# Swapping antibody residues against a helix-turn-helix protein

The target is a helix-turn-helix domain-containing protein from Actinomycetes.

Target sequence, whose residues carry no prefix below: VFGPLQMLSEYERTALLETVGDLVAYGGTIANIAERTHRHRNTVRRRLRDFTTLTGLDVTSTSDLAVTALALTVEQRRSHSG

Starting antibody Fv, with heavy (H:) and light (L:) chains each numbered sequentially: VH: QVQLQESGPGLVAPSQSLSITCTVSGFSLSDDWVNWVRQPPGKGLEWLGMITSSGNPAYNSALKSRLSISKDNSKSQVFLKMNSLHTDDTARYYCARDGDLGFDYWGQGTTLTVSS VL: DIVLTQSPASLSASVGETVTITCRASGNVGWVLAWYQQKQGKSPQLLVYSTDDLADGVPSRFSGSGSGTQYSLKINSLQPEDFGSYYCQHQRKLPLTFGGGTKLEIK

Predicted complex (target, then binder):
Amino acid sequence: VFGPLQMLSEYERTALLETVGDLVAYGGTIANIAERTHRHRNTVRRRLRDFTTLTGLDVTSTSDLAVTALALTVEQRRSHSG
Amino acid sequence: QVQLQESGPGLVAPSQSLSITCTVSGFSLSDDWVNWVRQPPGKGLEWLGMITSSGNPAYNSALKSRLSISKDNSKSQVFLKMNSLHTDDTARYYCARDGDLGFDYWGQGTTLTVSS
Amino acid sequence: DIVLTQSPASLSASVGETVTITCRASGNVGWVLAWYQQKQGKSPQLLVYSTDDLADGVPSRFSGSGSGTQYSLKINSLQPEDFGSYYCQHQRKLPLTFGGGTKLEIK
């Protein structure tokens, strides 16, 4: 699911997945996520756009958000298993 | 101030290859994506491909076998190569920055004519 | 690939009229749709991003709307400088695509 994010550097990929993870964890609007995480709204919007463009998953869709949430759980377990 | 400028050969024979350079200023290629778009005379815009800030390209599905996009961050240049040219590749070729949420800065474009 | 179909392909209108251009997608685009204006002999310019946000310097007589597979660009009270071509474009997934364009001409 996150394979297309290999087009990004590790730093960019980590930052992008952090923002997507915040959306999964807290829900709500882009503005609410930006406020809760102390980031500019445009930074959050760009990261969500890049995620959508590269993965094809639209995190504003309930089904794609569910796929995203599951994939984040799998990714977290993979990074922990080392 | 953000600027992009394309330069290319102008006229090329069929079956040969195209090489166009996009020289950028006012932003870093390590920060922003760059896209290539072409426009045949009197026709619409066609997306050709892009390159990410980390240097990984993606391409138009129909043209993928003939396209190569690369860049040199230290020279502030993005390169478009296209092989096996035919006359319907005649077009104006643009590079554009994908800023925050759209193609916010475009070069003036360079015309390629493919003619025998 | 997501195909964007614009209608009408061309349109004649007078200064002061209000026009609407539509963009229909072959699949859901969501919020990541943009509109560009191209005046004769010039490079395209970003008008609208994220469906309904105006780019810097774009007059408020332009507005975007839509969701899912149906999007519109509305131009209120046309001015002489608004004549030219208009393109929609999505960033929903790779590859990116443009609509076929709408040419807006003076009547």

All structures and binding effects here come from computer predictions, not laboratory measurements.

## H:Ser54→Val / H:Pro57→Val / L:Val32→Asp

What happens with two new valines and an aspartate? H:Ser54 hydrogen-bonds to the backbone of the target's Met7 and rests against Leu8 and Ser9. H:Pro57 grazes Met7, and L:Val32 grazes Arg49.

Predicted binding is far weaker, so the starting design remains the parent sequence. The mutant cannot be placed reliably on the target, leaving the cause open.

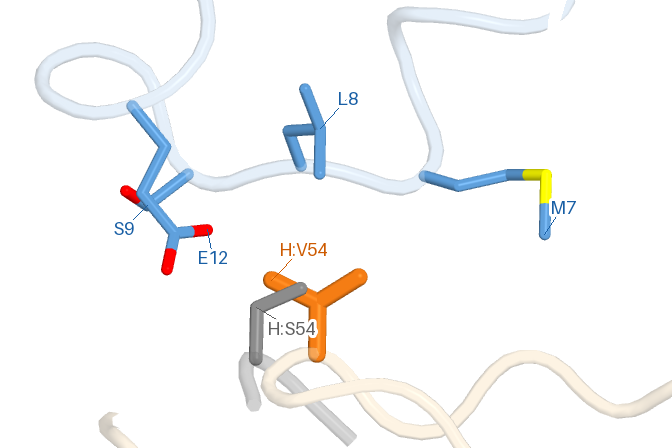
H:Ser54→Val beside Met7, Leu8, Ser9 and Glu12, with the old side chain gray, the new one orange and target residues blue. Throughout, dashed lines are the polar contacts of just the one model drawn; the discussion ignores those that don't recur across predictions.

## H:Ser54→Leu / H:Asn56→Pro / H:Gly99→Trp

How do these heavy-loop swaps fare? H:Ser54 and H:Asn56 both hydrogen-bond to the Met7 backbone, while the backbone of H:Gly99 bonds to Arg46.

The trio is predicted to impair binding severely and is dropped. Again the binding geometry is uncertain. Lost hydrogen bonds, or a bulky ring where glycine sat, could be responsible.

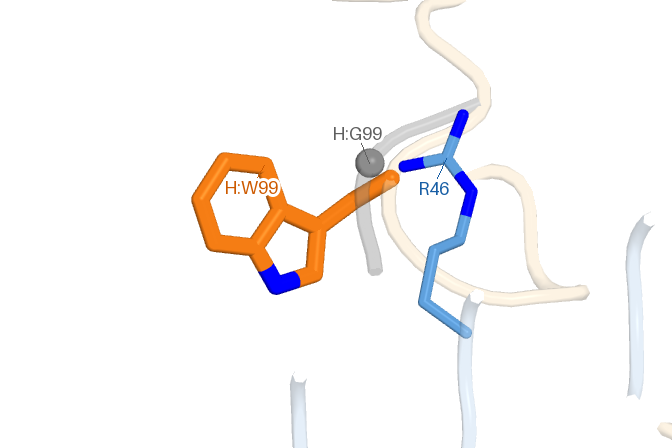
H:Gly99→Trp near Arg46, with the mutant laid onto the earlier design's pose.

## H:Asp98→Leu

What if a charge becomes a hydrocarbon? H:Asp98, in CDR-H3, forms a salt bridge with Arg49.

This single swap is predicted to improve binding greatly, and the mutant becomes the parent sequence. Leucine lies against Arg49, and the H:Gly99 backbone bond moves from Arg46 to Arg49. H:Asp31 gains a backbone bond to Arg46 and H:Trp33 reaches Leu8, though H:Leu101 loosens its hold. Arginine has a long nonpolar stem, and covering it may be worth more here than pairing with its charged tip.

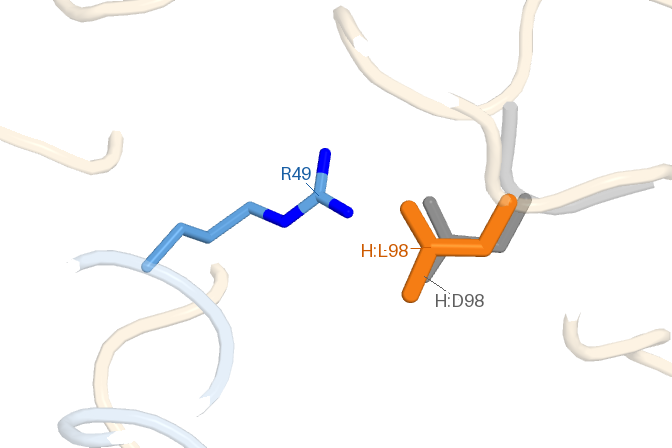
H:Asp98→Leu next to Arg49.

## L:Lys93→Gln

Does this CDR-L3 charge matter? L:Lys93 only brushes Thr52, Thr53 and Gly56.

Predicted binding is essentially unchanged, and the parent sequence keeps lysine. Glutamine skims the same threonines, suggesting that this side chain contributes little.

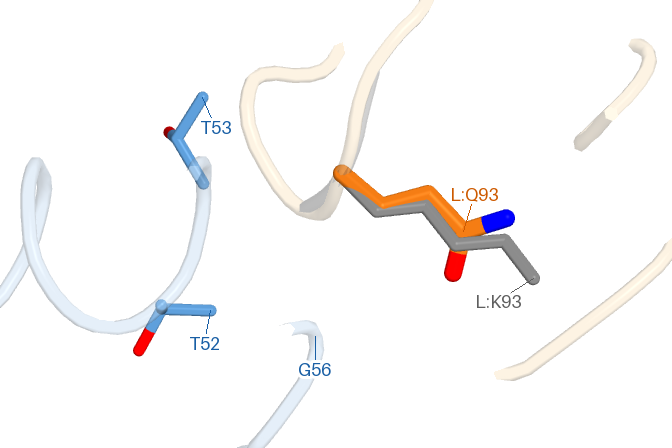
L:Lys93→Gln near Thr52, Thr53 and Gly56.

## H:Ser53→Thr / H:Asp100→Pro / L:Arg92→His

What comes of changing three loops together? H:Ser53 hydrogen-bonds to Glu12. H:Asp100 contacts Asn42, pairs with Arg46 and bonds through its backbone to Arg49. L:Arg92 bonds to the Gly56 backbone and pairs with Asp64.

Predicted binding is stronger, and all three swaps enter the parent sequence. Threonine keeps the Glu12 bond, proline sits against Asn42 and Arg46, and histidine keeps the Gly56 bond while meeting Thr52 and Asp58. Nearby, L:Asn28 bonds to Asp58 and L:Trp31 to Thr52. A closer fit may outweigh the lost salt bridges, though no swap can be credited alone.

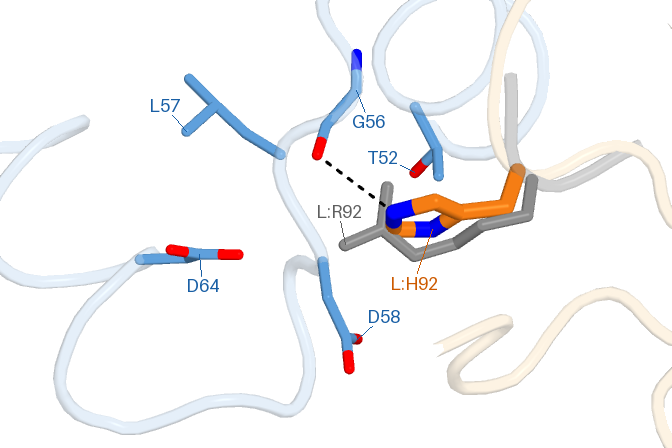
L:Arg92→His among Thr52, Gly56, Leu57, Asp58 and Asp64.

## H:Pro57→Tyr / H:Pro100→Trp

How do aromatic rings compare with prolines? H:Pro57 lies just within reach of Met7, and H:Pro100 rests on Asn42 and Arg46.

The pair is predicted to impair binding and is set aside. The larger rings reach the same partners, while H:Thr52 loses Leu8 and L:Trp31 loses Ile30. The prolines may have been holding the loops in a useful shape.

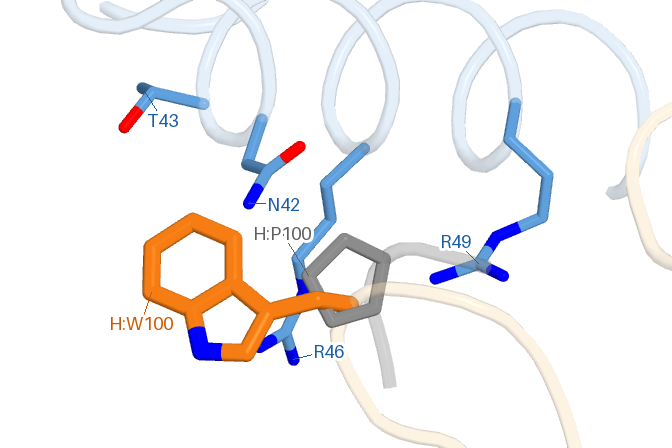
H:Pro100→Trp beside Asn42, Thr43, Arg46 and Arg49.

## H:Asn56→Ile / H:Leu101→Thr / L:Trp31→Leu

What do these swaps do across both chains? H:Asn56 bonds to the Met7 backbone, and H:Leu101 skims Asn42 and Arg45. L:Trp31 spans Ile30, Leu48, Arg49, Val59 and Thr60 and hydrogen-bonds to Thr52.

Predicted binding weakens, so the parent sequence stands. Isoleucine touches Met7 without the hydrogen bond, threonine stays peripheral, and L:Leu31 merely grazes Thr60. Losing the tryptophan's broad coverage is a likely contributor.

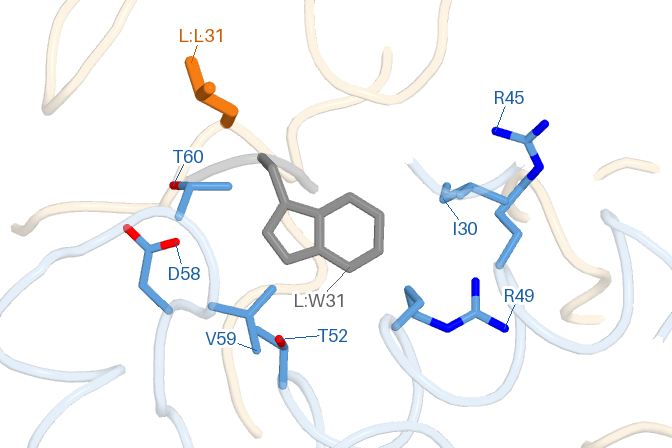
L:Trp31→Leu with Ile30, Arg45, Arg49, Thr52, Asp58, Val59 and Thr60.

## H:Trp33→Leu / H:Thr52→Ala / L:Val32→Ile

What if two side chains shrink and another grows? H:Trp33 covers Leu8, Asp50, Thr53 and Leu54. H:Thr52 contacts Met7 and Leu8 and bonds to the Met7 backbone, while L:Val32 leans on Arg49.

Predicted binding is much weaker, and the mutant is discarded. Leucine leaves the tryptophan's patch and just reaches Arg46. Alanine keeps only nonpolar contact with Met7, and H:Asn56 loses its bond there too. Isoleucine adds Thr52, and CDR-H2 finds new hydrogen bonds, but these apparently cannot compensate.

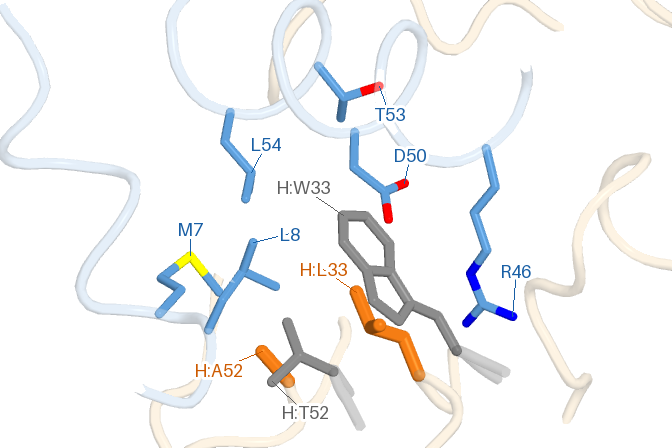
H:Trp33→Leu and H:Thr52→Ala with Met7, Leu8, Arg46, Asp50, Thr53 and Leu54.

## H:Asp32→Tyr / L:Val32→Asp / L:Tyr49→Asp

What does relocating negative charge do? H:Asp32 forms a salt bridge with Arg46, L:Val32 contacts Arg49, and the framework residue L:Tyr49 lies against Arg45.

These swaps are predicted to impair binding and are not kept. Tyrosine touches Arg46 but cannot pair with its charge, neither new aspartate forms a salt bridge, and L:Gln91 loses its Arg49 bond. Merely placing an acid near arginine seems insufficient.

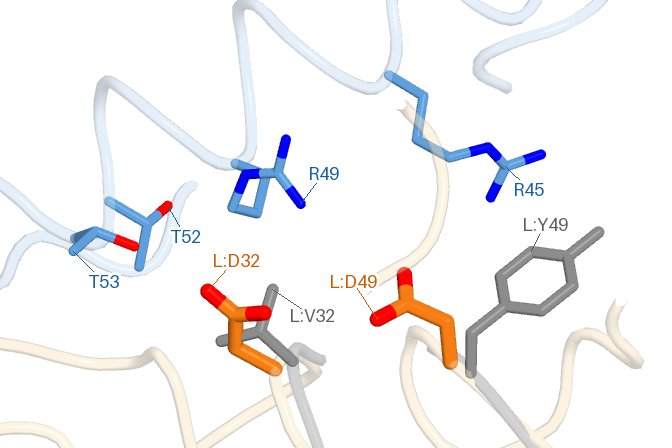
L:Val32→Asp and L:Tyr49→Asp near Arg45, Arg49, Thr52 and Thr53.

## H:Ser54→Asp / L:Ser50→Asp

How do aspartates compare with serines? H:Ser54 bonds to the Met7 backbone, and L:Ser50 to Arg45.

The mutant's predicted binding is weaker, leaving the parent sequence in place. H:Asp54 stays against Leu8 and Ser9 but loses the Met7 bond. L:Asp50 does pair with Arg45, yet L:Asp53 gives up its own salt bridge there, so the gain probably cancels out.

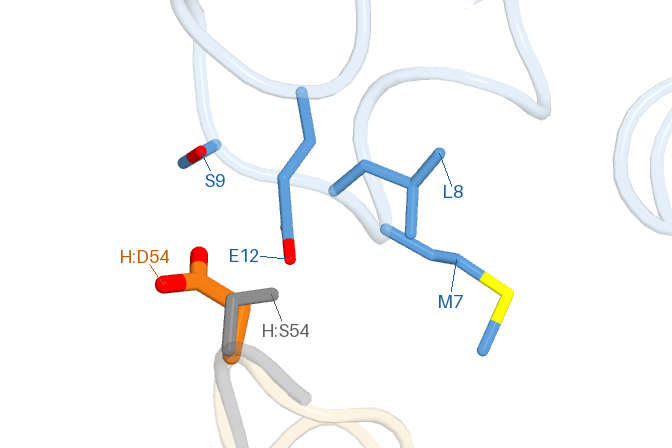
H:Ser54→Asp beside Met7, Leu8, Ser9 and Glu12.

## H:Gly99→Ile / H:Pro100→Asp / L:Leu94→Ile

What follows from altering both CDR3 loops? The H:Gly99 backbone bonds to Arg49, and H:Pro100 contacts Asn42 and Arg46. L:Leu94 rests on Thr53, with a hydrogen bond joining their backbones.

The combination is predicted to impair binding sharply and is left behind. Both isoleucines make only glancing contact, without those backbone bonds, and aspartate shifts to Arg45. Replacing glycine and proline may reshape CDR-H3, while isoleucine's branch near the backbone may crowd either site.

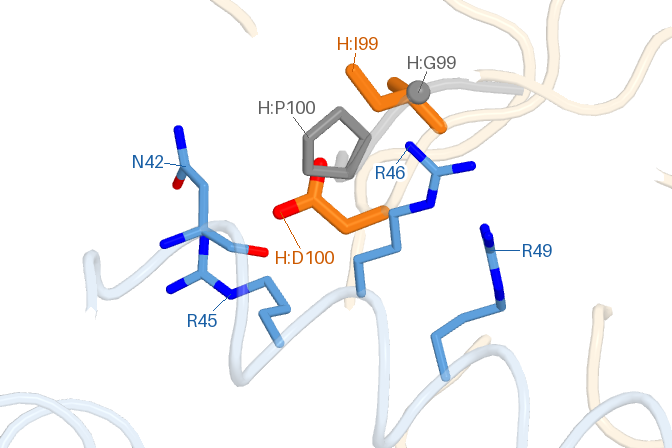
H:Pro100→Asp and H:Gly99→Ile with Asn42, Arg45, Arg46 and Arg49.

## H:Ser54→Tyr / L:Gln91→Glu

What about adding a ring and a charge? H:Ser54 bonds to the Met7 backbone beside Leu8 and Ser9. L:Gln91 hydrogen-bonds to Arg49 and, through its backbone, to Thr53.

Together they are predicted to improve binding, and both join the parent sequence. Tyrosine gives up the hydrogen bond but lies across Met7, Leu8 and Ser9. Glutamate keeps the Thr53 bond and forms a salt bridge with Arg49, plausibly because it puts a charge where the similarly shaped glutamine already fit. H:Pro100 gains a backbone bond to Arg45, while L:Asp53 loses its salt bridge. Either swap could drive the gain.

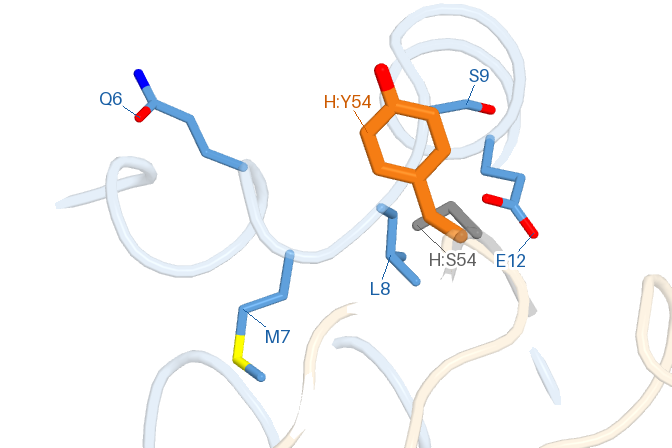
H:Ser54→Tyr alongside Gln6, Met7, Leu8, Ser9 and Glu12.

## H:Thr53→Tyr / L:Glu91→Gly / L:His92→Lys

How does the interface respond to this trio? H:Thr53 bonds to Glu12, L:Glu91 pairs with Arg49, and L:His92 bonds to the Gly56 backbone and touches Asp58.

Predicted binding becomes far weaker, so none is retained. Lysine preserves histidine's contacts, but glycine abandons Arg49. Tyrosine meets Leu8 and Glu12 without the hydrogen bond, and neighboring H:Thr52 loses Met7. The lost salt bridge and a crowded CDR-H2 are both plausible causes.

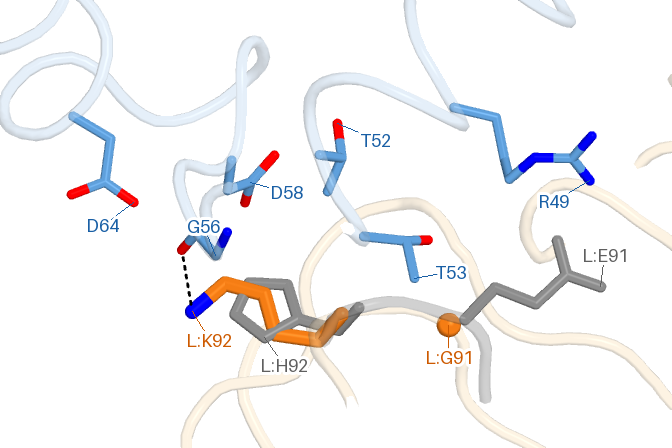
L:His92→Lys and L:Glu91→Gly with Arg49, Thr52, Thr53, Gly56, Asp58 and Asp64.

## H:Tyr54→Asn / H:Pro100→Asn / L:His92→Lys

What if three rings give way to flexible polar side chains? H:Tyr54 covers Met7, Leu8 and Ser9. H:Pro100 contacts Asn42, Arg45 and Arg46, and L:His92 engages Gly56 and Asp58.

This mutant is predicted to impair binding and is passed over. H:Asn54 loses Met7, H:Asn100 bonds to Arg46 but drops the backbone bond to Arg45, and lysine again keeps histidine's partners. Both tryptophans also lose contacts, suggesting a generally looser fit.

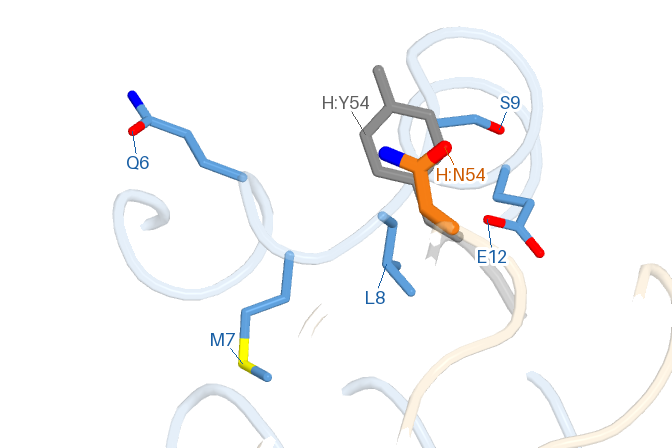
H:Tyr54→Asn near Gln6, Met7, Leu8, Ser9 and Glu12.

## H:Tyr54→Leu / H:Leu98→Val

How do smaller nonpolar side chains compare? H:Tyr54 spans Met7, Leu8 and Ser9, and H:Leu98 lies against Arg49.

Predicted binding is weaker, and the parent sequence is unchanged. H:Leu54 reaches the same residues as tyrosine, so its contacts explain little. Valine makes a backbone bond to Arg46 but leaves Arg49, perhaps because it is too short.

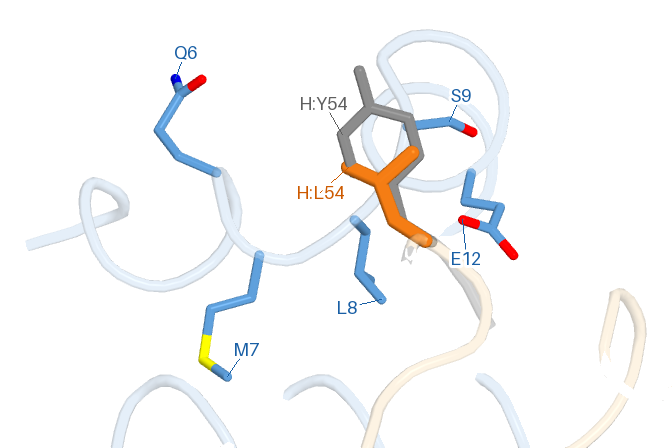
H:Tyr54→Leu beside Gln6, Met7, Leu8, Ser9 and Glu12.

## What this target wants from a binder

The best design carries H:Ser53→Thr / H:Ser54→Tyr / H:Asp98→Leu / H:Asp100→Pro / L:Gln91→Glu / L:Arg92→His. Its predicted binding is much stronger than the starting design's, and its interface is modelled with confidence.

Final sequence: VH: QVQLQESGPGLVAPSQSLSITCTVSGFSLSDDWVNWVRQPPGKGLEWLGMITTYGNPAYNSALKSRLSISKDNSKSQVFLKMNSLHTDDTARYYCARLGPLGFDYWGQGTTLTVSS VL: DIVLTQSPASLSASVGETVTITCRASGNVGWVLAWYQQKQGKSPQLLVYSTDDLADGVPSRFSGSGSGTQYSLKINSLQPEDFGSYYCQHEHKLPLTFGGGTKLEIK

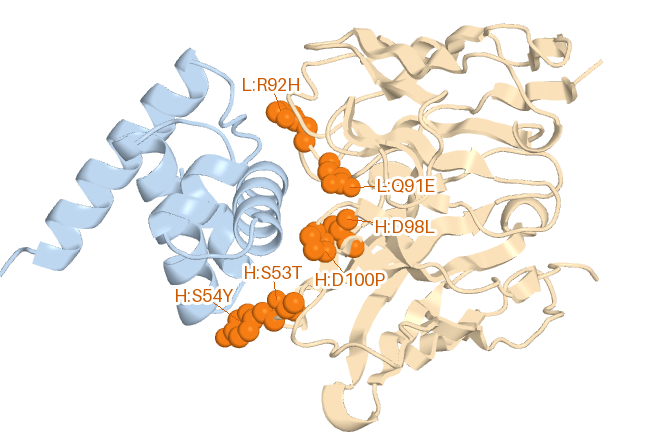
The final complex, with the target pale blue, the binder pale orange and side chains that differ from the start as orange spheres.

The predictions favor surrounding Arg49 with a nonpolar leucine at H:98, glycine's backbone at H:99 and an acid at L:91. Only the leucine's benefit is isolated, so the other preferences are inferred from combined swaps. Arg46 suits aspartate at H:32 and a compact proline at H:100.

Broad tryptophan rings are favored at H:33, over Leu8, Asp50, Thr53 and Leu54, and at L:31, over the patch including Ile30, Leu48 and Val59. Around Met7 and Glu12, the predictions favor small hydrogen-bonding side chains at H:52, H:53 and H:56, with tyrosine at H:54. In CDR-L3, histidine at L:92 and leucine at L:94 hold Gly56, Asp58 and Thr53, while L:93 accepts either lysine or glutamine.

The predictions argue against shrinking the tryptophans, adding bulk at H:53, H:99 or H:100, and scattering extra aspartates around the arginines. On this surface, charge appears to help only where the side chain also fits.